Mutations in a minibinder against an SCP domain-containing protein

Target, an SCP domain-containing protein from Pentapetalae: MVWDANVAAYAQNYANERRGDCNLVHSSGGPYGENLAKGSGDFTGTAAVNSWVGEKASYDHNSNTCAQGAVCGHYTQVVWRNSVKLGCARVQCTNNGWWFVICSYSPRGNYVGQSPY

Starting binder, a helical protein of 92 residues: DKKEILKKLLKFMKKIVKEEPDEESFKEFMEEFKDLLEDDEDLVVIIRIAMMLLFMGEDKEEAKKAIESFEEFLEKEDLDEDSFIEFLKELQ

Folding the sequences together gives this model.
């Protein structure tokens, strides 16, 4: 997985669009996989990654399932083997001072019925 | 050997913090180990997460912290995905 300027520009533009409301709403119709996070205080990119990969605790690879009531889609996108390009952005929201973090992945992962690895 | 590959990743991470990231250096790293990376799912996942942490570092100090953390992880007995994720949780 390698940083890609086009994927990063997409992520940056979308983060700028969300600054006004800080809502965790995925971009519409984009060609990339997408992980979102937000947090108050000094919410770092490392904190966002830890939140996403921590979902592995609820994920069962053998069955490719997530524990009932849990979310695993951030973890599975992070480890999605075929997603080879990465771009991320972090912005401070103007409405509440929280930080919004987005990572975009190309090609997108999390296809229904497919395992990330 | 998985530990040797991860040590080379550590050297690569230190290089891009000093010299600015470039895709050509990373491409050379991946080509050197592509066959082994195809056969080792834990290694691929560890590399993906480590590179995300490095690229998400917002300044030199955060990138340096990510490198130091990864160096500490390499001293552990078990170098698998679950051990790496648990190690990251402990750093918070």
């Amino acid at each position: 997985m390698v940083w890609d300027a086009n994927v990063a520009a997409y992520a940056q533009n979308y983060a700028n669009e969300r600054r006004g409301d800080c809502n965790l709403v995925h971009s519409s119709g984009g060609p990339y996989g997408e992980n979102l996070a937000k947090g108050s205080g000094d919410f770092t990119g490392t904190a966002a990654v830890n939140s996403w990969v921590g979902e592995k605790a609820s994920y069962d690879h053998n069955s490719n399932t997530c524990a009932q009531g849990a979310v695993c889609g951030h973890y599975t996108q992070v480890v999605w083997r075929n997603s080879v390009k990465l771009g991320c952005a972090r912005v401070q929201c103007t409405n509440n001072g929280w930080w919004f973090v987005i990572c975009s992945y190309s090609p997108r992962g999390n296809y229904v019925g497919q395992s990330p690895y | 050997d998985k530990k040797e590959i991860l040590k080379k990743l550590l050297k690569f991470m230190k290089k891009i913090v000093k010299e600015e990231p470039d895709e050509e250096s990373f491409k050379e790293f991946m080509e050197e180990f592509k066959d082994l990376l195809e056969d080792d799912e834990d290694l691929v996942v560890i590399i993906r997460i480590a590179m995300m942490l490095l690229f998400m570092g917002e300044d030199k100090e955060e990138a340096k912290k990510a490198i130091e953390s990864f160096e500490e992880f390499l001293e552990k007995e078990d170098l698998d995905e679950d051990s790496f994720i648990e190690f990251l949780k402990e750093l918070q």

The site on the target was a largely nonpolar patch formed by helix residues Val49, Trp52, Val53, Val78 and Val79 and strand residues Leu86, Cys88 and Cys103. Around it lay the amino terminus, Tyr117 and the charged Lys56, Arg81 and Arg90. The binder met it chiefly with helix 3, flanked by helices 2 and 5. All structures, and all gains, losses and ties, were computed rather than measured.

1. L53M changed a helix 3 leucine that rested on target Thr46 and Val49. Against the running best, then the starting binder, it likely tied on binding. Methionine kept only the Val49 contact, suggesting that a similarly sized nonpolar side chain sufficed.

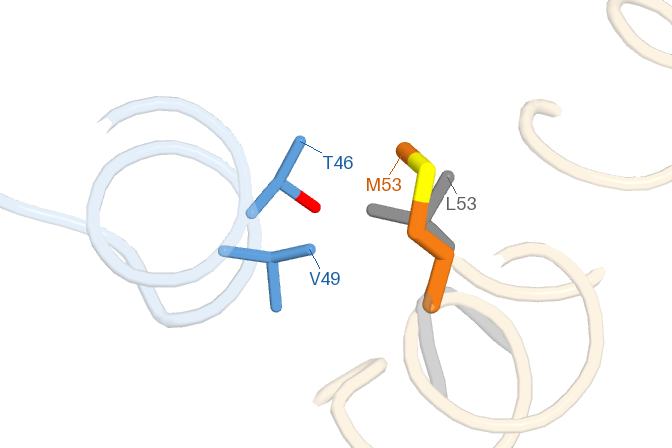
L53M beside target Thr46 and Val49, with the old side chain gray, the new one orange and target residues blue. Dashes in these pictures mark polar contacts in a single prediction; a bond that most other predictions lack is treated as absent in the text.

2. L88Q replaced a helix 5 leucine that grazed target Asn50 and Val53. This form was predicted to perform on a par with the running best. Glutamine still brushed Asn50, while binder Arg48 gained contact with target Trp80 and binder Glu81 lost its hydrogen bond to target Tyr75. Position 88 seemed peripheral enough to accept a polar group.

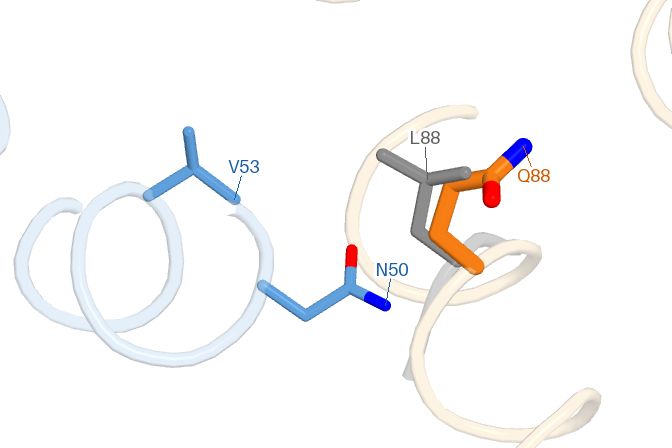
L88Q with target Asn50 and Val53.

3. E23K altered a helix 2 glutamate near the like-charged target Asp4, and V44I a helix 3 valine that skimmed target Arg81. Modelling placed the pair level with the running best. Lys23 found no steady partner, and Ile44 leaned on Arg81. Removing a possible repulsion and adding a little packing apparently mattered little at the rim.

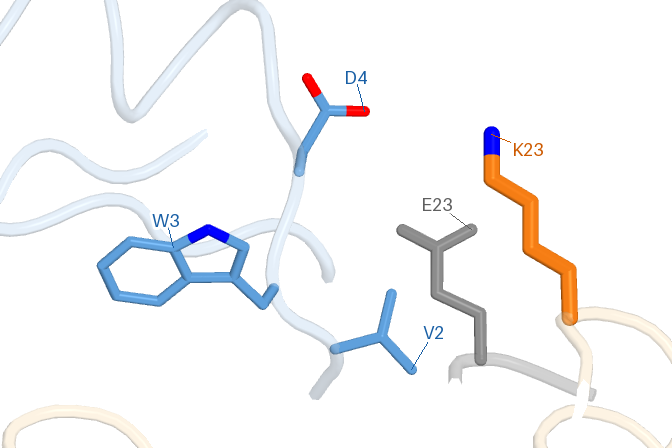
E23K with target Val2, Trp3 and Asp4.

4. L10V shortened a helix 1 residue with no lasting target contact. The mutation was predicted to spare affinity. Valine also stayed clear of the target, which probably explained the tie, although binder Met52 lost touch with target Trp52.

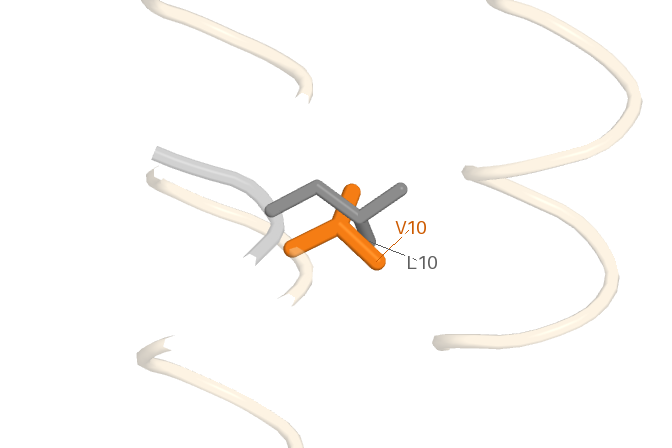
L10V, with no target residue close enough to draw.

5. M56Y replaced a helix 3 methionine nestled against target Gly45, Val49, Cys88 and Cys103. One would expect this variant to bind far more weakly than the running best. No reliable binding arrangement emerged, so its contacts were unknown. A rigid ring with a polar hydroxyl plausibly could not fit a hollow that suited flexible methionine.

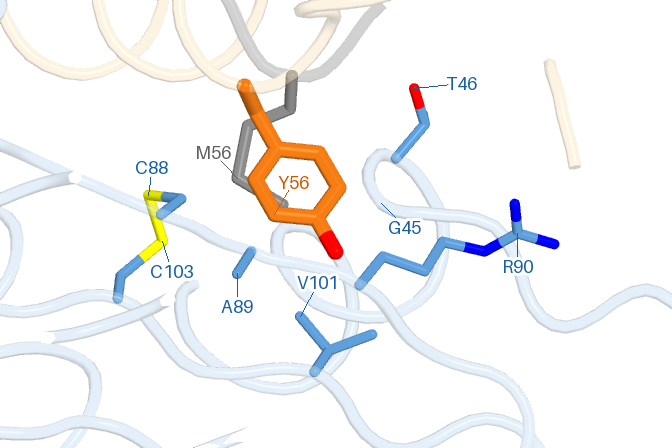
M56Y amid target Gly45, Cys88, Val101 and Cys103.

6. K8N changed a helix 1 lysine that lay away from the interface. The computed verdict was inconsequential. Asparagine made no steady target contact either, so the lost charge presumably played little part in recognition.

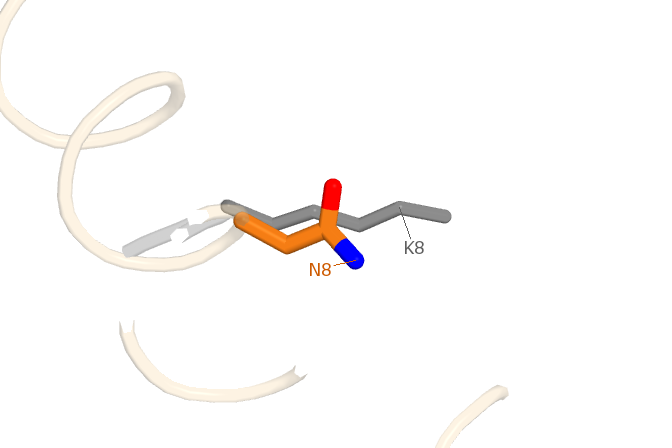
K8N, with no target residue near enough to show.

7. I47H replaced a helix 3 isoleucine that had no regular target partner. Against the running best, it likely won on binding by a wide margin, and it was carried forward. Histidine only grazed target Met1. A polar ring may have suited the chain terminus, but so light a contact did not explain so large a gain.

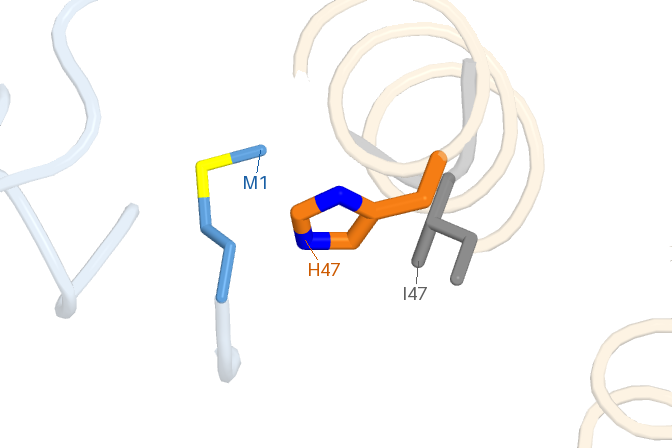
I47H beside target Met1.

8. V45W enlarged a helix 3 valine seated against target Val79 and Tyr117. This form was predicted to perform far worse than the running best. Tryptophan touched the same two residues, and binder Glu23 came near the like-charged target Asp4. The bulky indole found no new partners and may have crowded a space suited to a compact side chain.

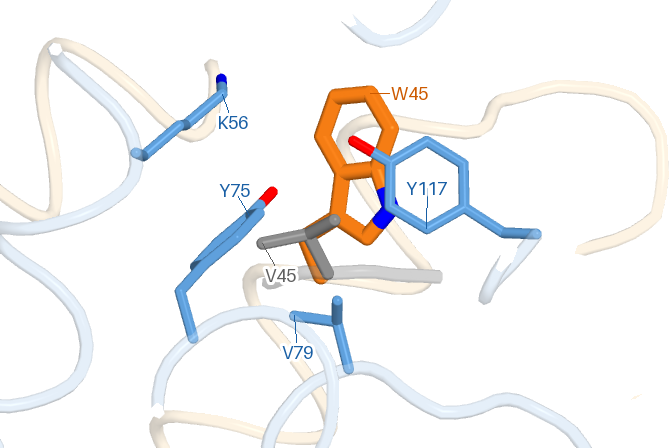
V45W with target Lys56, Tyr75, Val79 and Tyr117.

9. E81A trimmed a helix 5 glutamate that lay against target Lys56 and Tyr75, hydrogen bonding to the latter. Modelling placed it clearly above the running best, and it was kept. Alanine retained only Lys56. Binder Val45 now reached target Tyr75, and binder Phe26 gained the contact with target Met1 that Met52 lost. The hydrogen bond may not have repaid the cost of partly burying a carboxylate.

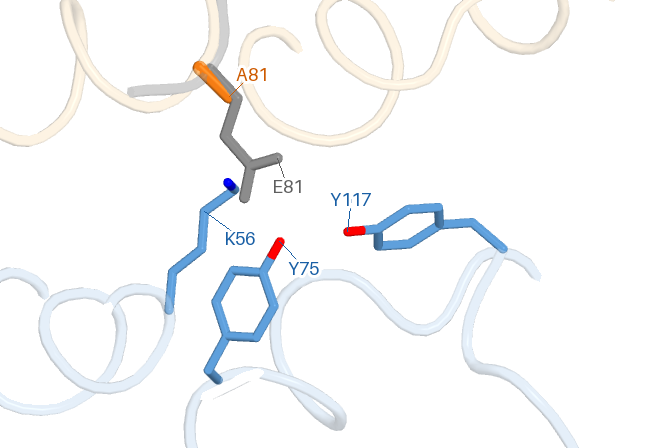
E81A with target Lys56, Tyr75 and Tyr117.

10. R48K and I85V came together. Arg48, in helix 3, had touched target Met1, Val79, Trp80 and Arg81 and hydrogen bonded to the backbone of Val78, Trp80 and Ser83. Ile85, in helix 5, had covered target Val53 and Lys56. The pair was predicted to compromise affinity severely. The binder docked differently, with Lys48 against target Thr46 and Val49 and hydrogen bonded to Asn50, and Val85 out of contact. Neither mutation could be blamed individually.

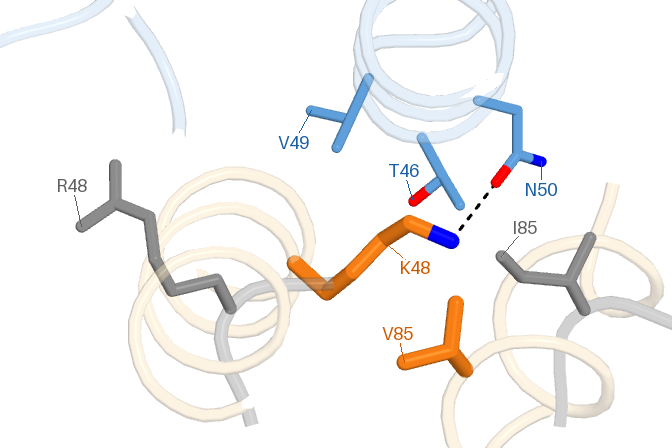
R48K and I85V with target Thr46, Val49 and Asn50, the old binder overlaid on the new pose.

11. E38Y removed a helix 2 salt bridge to target Arg81, and M56S shortened the methionine in the hollow by target Cys88 and Cys103. One would expect much weaker binding than with the running best. In an altered pose, Tyr38 merely brushed Arg81 and Ser56 had no steady partner. Small, polar serine probably could not fill the hollow, though the lost salt bridge may also have counted.

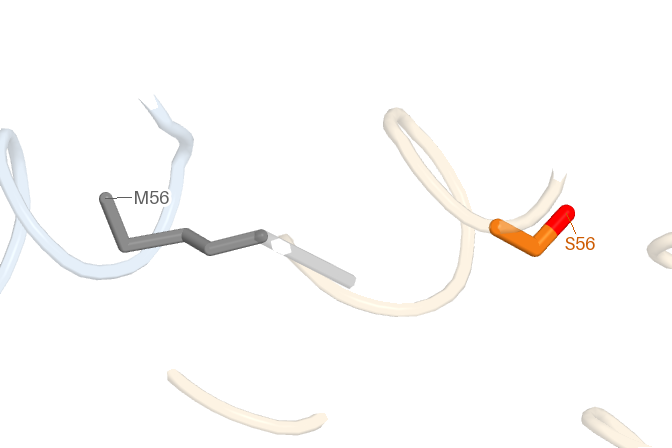
M56S, the old binder overlaid on the new pose, with no target residue close enough to draw.

12. R48M alone replaced the arginine that bonded to the backbone of target Val78, Trp80 and Ser83. The computed verdict was strongly detrimental. The binder settled elsewhere, with Met48 on target Thr46 and Val49. Methionine offered length but neither charge nor side-chain hydrogen-bond donors, implying that the backbone carbonyls needed a polar partner.

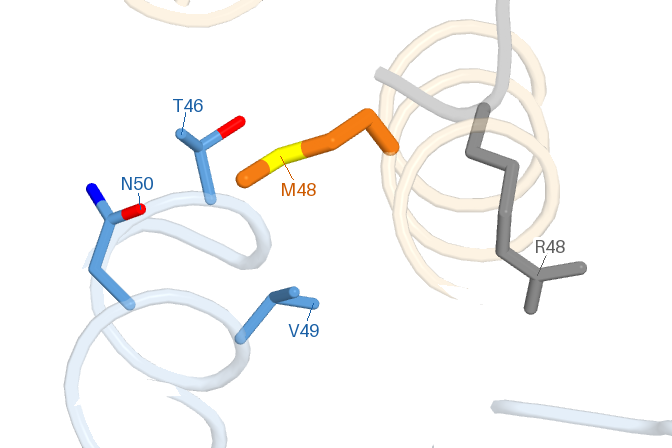
R48M with target Thr46, Val49 and Asn50, the old binder overlaid on the new pose.

13. E38L removed the salt bridge to target Arg81, while F55R replaced a helix 3 ring lying on target Val2, Trp3 and Leu86. Against the running best, the pair likely lost heavily on binding. The pose changed, leaving Leu38 without a partner and Arg55 in a salt bridge with target Asp42, near the like-charged Arg90. A charge probably suited the ring's nonpolar seat poorly, but the two effects were not separated.

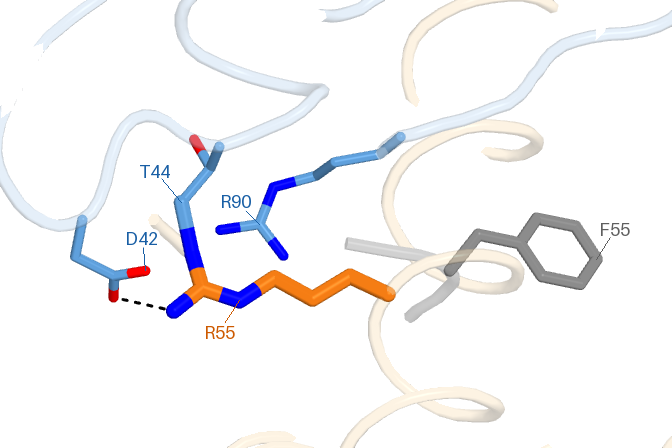
F55R with target Asp42, Thr44 and Arg90, the old binder overlaid on the new pose.

14. R48Y replaced the backbone-binding arginine, and M52V shortened a helix 3 methionine that reached target Val49, Trp52, Val78, Leu86, Cys103 and Tyr105. This form was predicted to perform far worse than the running best. Tyr48 stayed by the same target loop but hydrogen bonded only to the Arg81 backbone. Val52 retained just Leu86, and binder Met56 lost target Val49. Both the thinner bonding and the underfilled pocket could have contributed.

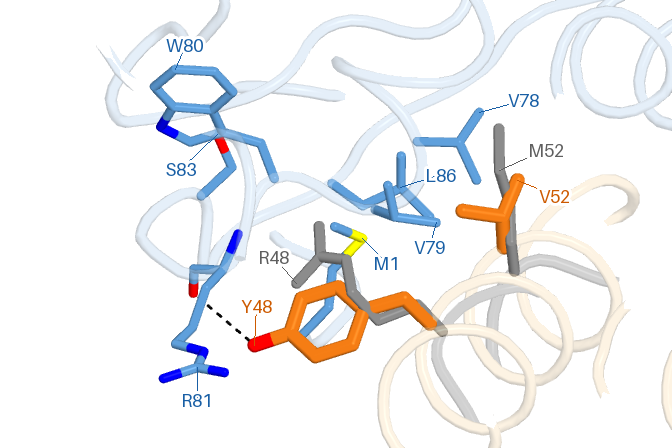
R48Y and M52V with target Met1, Val78, Val79, Arg81 and Leu86.

15. L37I changed a helix 2 leucine that had no steady target contact in the running best. Modelling placed it far below that design. Isoleucine made no contact either, yet the binder docked differently. The contacts gave no explanation, although branching near the backbone might have disturbed the binder's own helix packing.

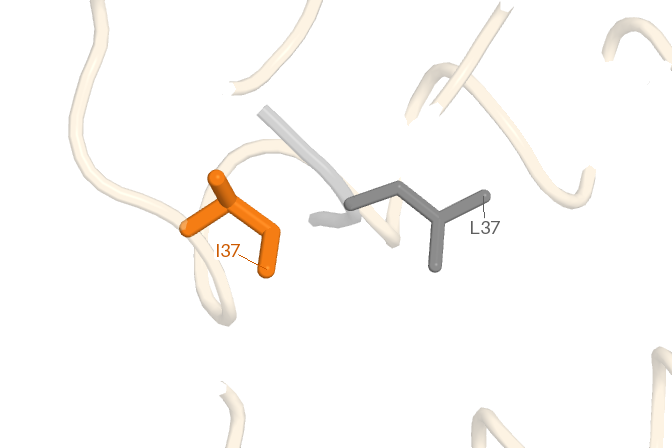
L37I, the old binder overlaid on the new pose, with no target residue in drawing range.

16. V45P replaced the valine against target Tyr75, Val79 and Tyr117, and K89L a helix 5 lysine that skimmed target Asn50. The pair was predicted to boost affinity, and both mutations were kept. Pro45 held Val79 and Tyr117, and Leu89 brushed Asn50 and Gly54. Binder His47 now hydrogen bonded to the backbone of target Met1, Met30 replaced Phe26 against that residue, and Val44 met target Arg81, while binder Glu41 lost its bond to target His61. Compact proline, often tolerated early in a helix, may have reseated helix 3, but neither mutation was tested alone.

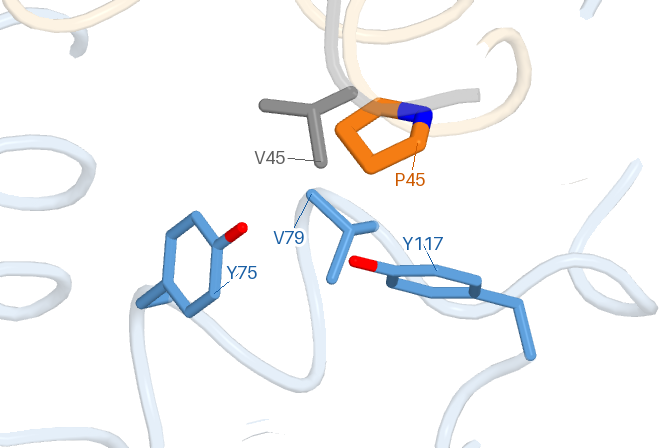
V45P with target Tyr75, Val79 and Tyr117.

17. E41D shortened a helix 3 glutamate resting on target Tyr117. One would expect this variant to bind just as tightly as the running best. Aspartate kept that contact and added a salt bridge to target Arg81, perhaps too exposed to water to be worth much.

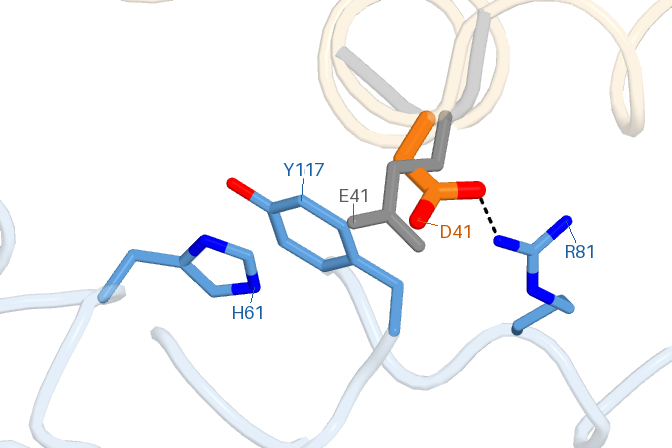
E41D with target His61, Arg81 and Tyr117.

18. K34E reversed a helix 2 charge with no steady target partner, and R48K again replaced the arginine bonded to the backbone of target Val78, Trp80 and Ser83. The computed verdict was inconsequential. Glu34 grazed target Arg81, and binder Phe12 gained target Val2. Lys48 stayed in place, bonding to the backbone of Trp80, Arg81 and Ser83. A second cationic donor could apparently serve here, so the loss in design 10 may have reflected I85V or the different surrounding sequence.

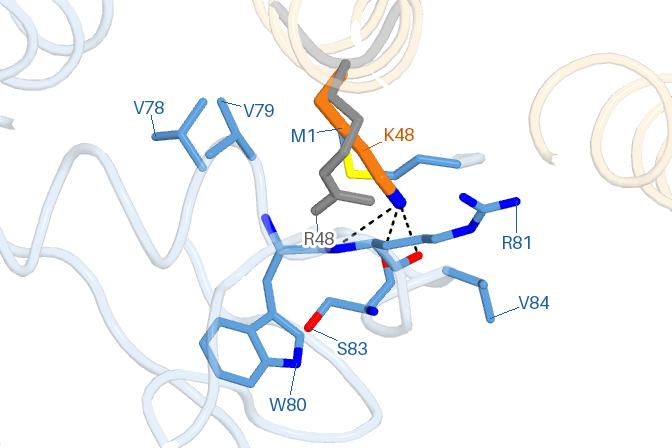
R48K with target Met1, Val78, Trp80, Arg81 and Ser83.

Design 16 was the overall best, carrying V45P, I47H, E81A and K89L. It had a confidently modelled interface and was predicted to bind far better than the starting binder.

Its sequence: DKKEILKKLLKFMKKIVKEEPDEESFKEFMEEFKDLLEDDEDLVPIHRIAMMLLFMGEDKEEAKKAIESFEEFLEKEDLDADSFIEFLLELQ

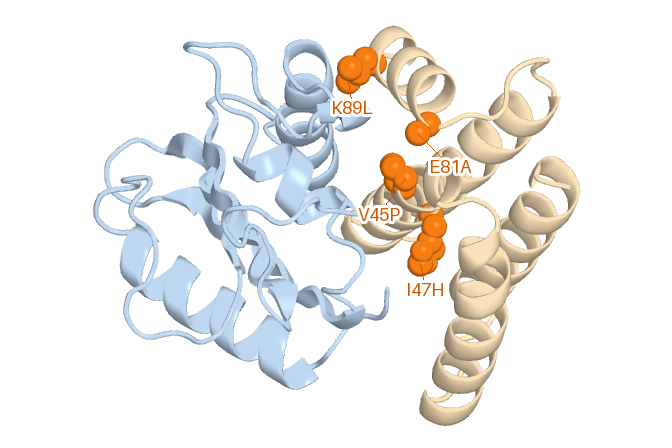
The final complex, target pale blue and binder pale orange, with side chains that differ from the start as orange spheres.

The predictions favored an interface carried by binder helix 3. Position 48 needed a long cationic donor for the target backbone around Trp80 and Ser83, either arginine or, in one setting, lysine. Met52 and Met56 supplied flexible nonpolar filling between target Val49, Leu86 and Cys103. Phe55 covered target Trp3 and Leu86, and Ile85 covered Val53, although positions 52, 55 and 85 were changed only in pairs. Around this core, the models preferred histidine at binder position 47 beside target Met1, a compact residue at 45, and alanine over glutamate at 81. They argued against bulk at 45, tyrosine at 56, an uncharged residue at 48 and isoleucine at 37, and, less certainly, against shrinking or charging the nonpolar core. Extra rim contacts and salt bridges brought little predicted benefit by themselves.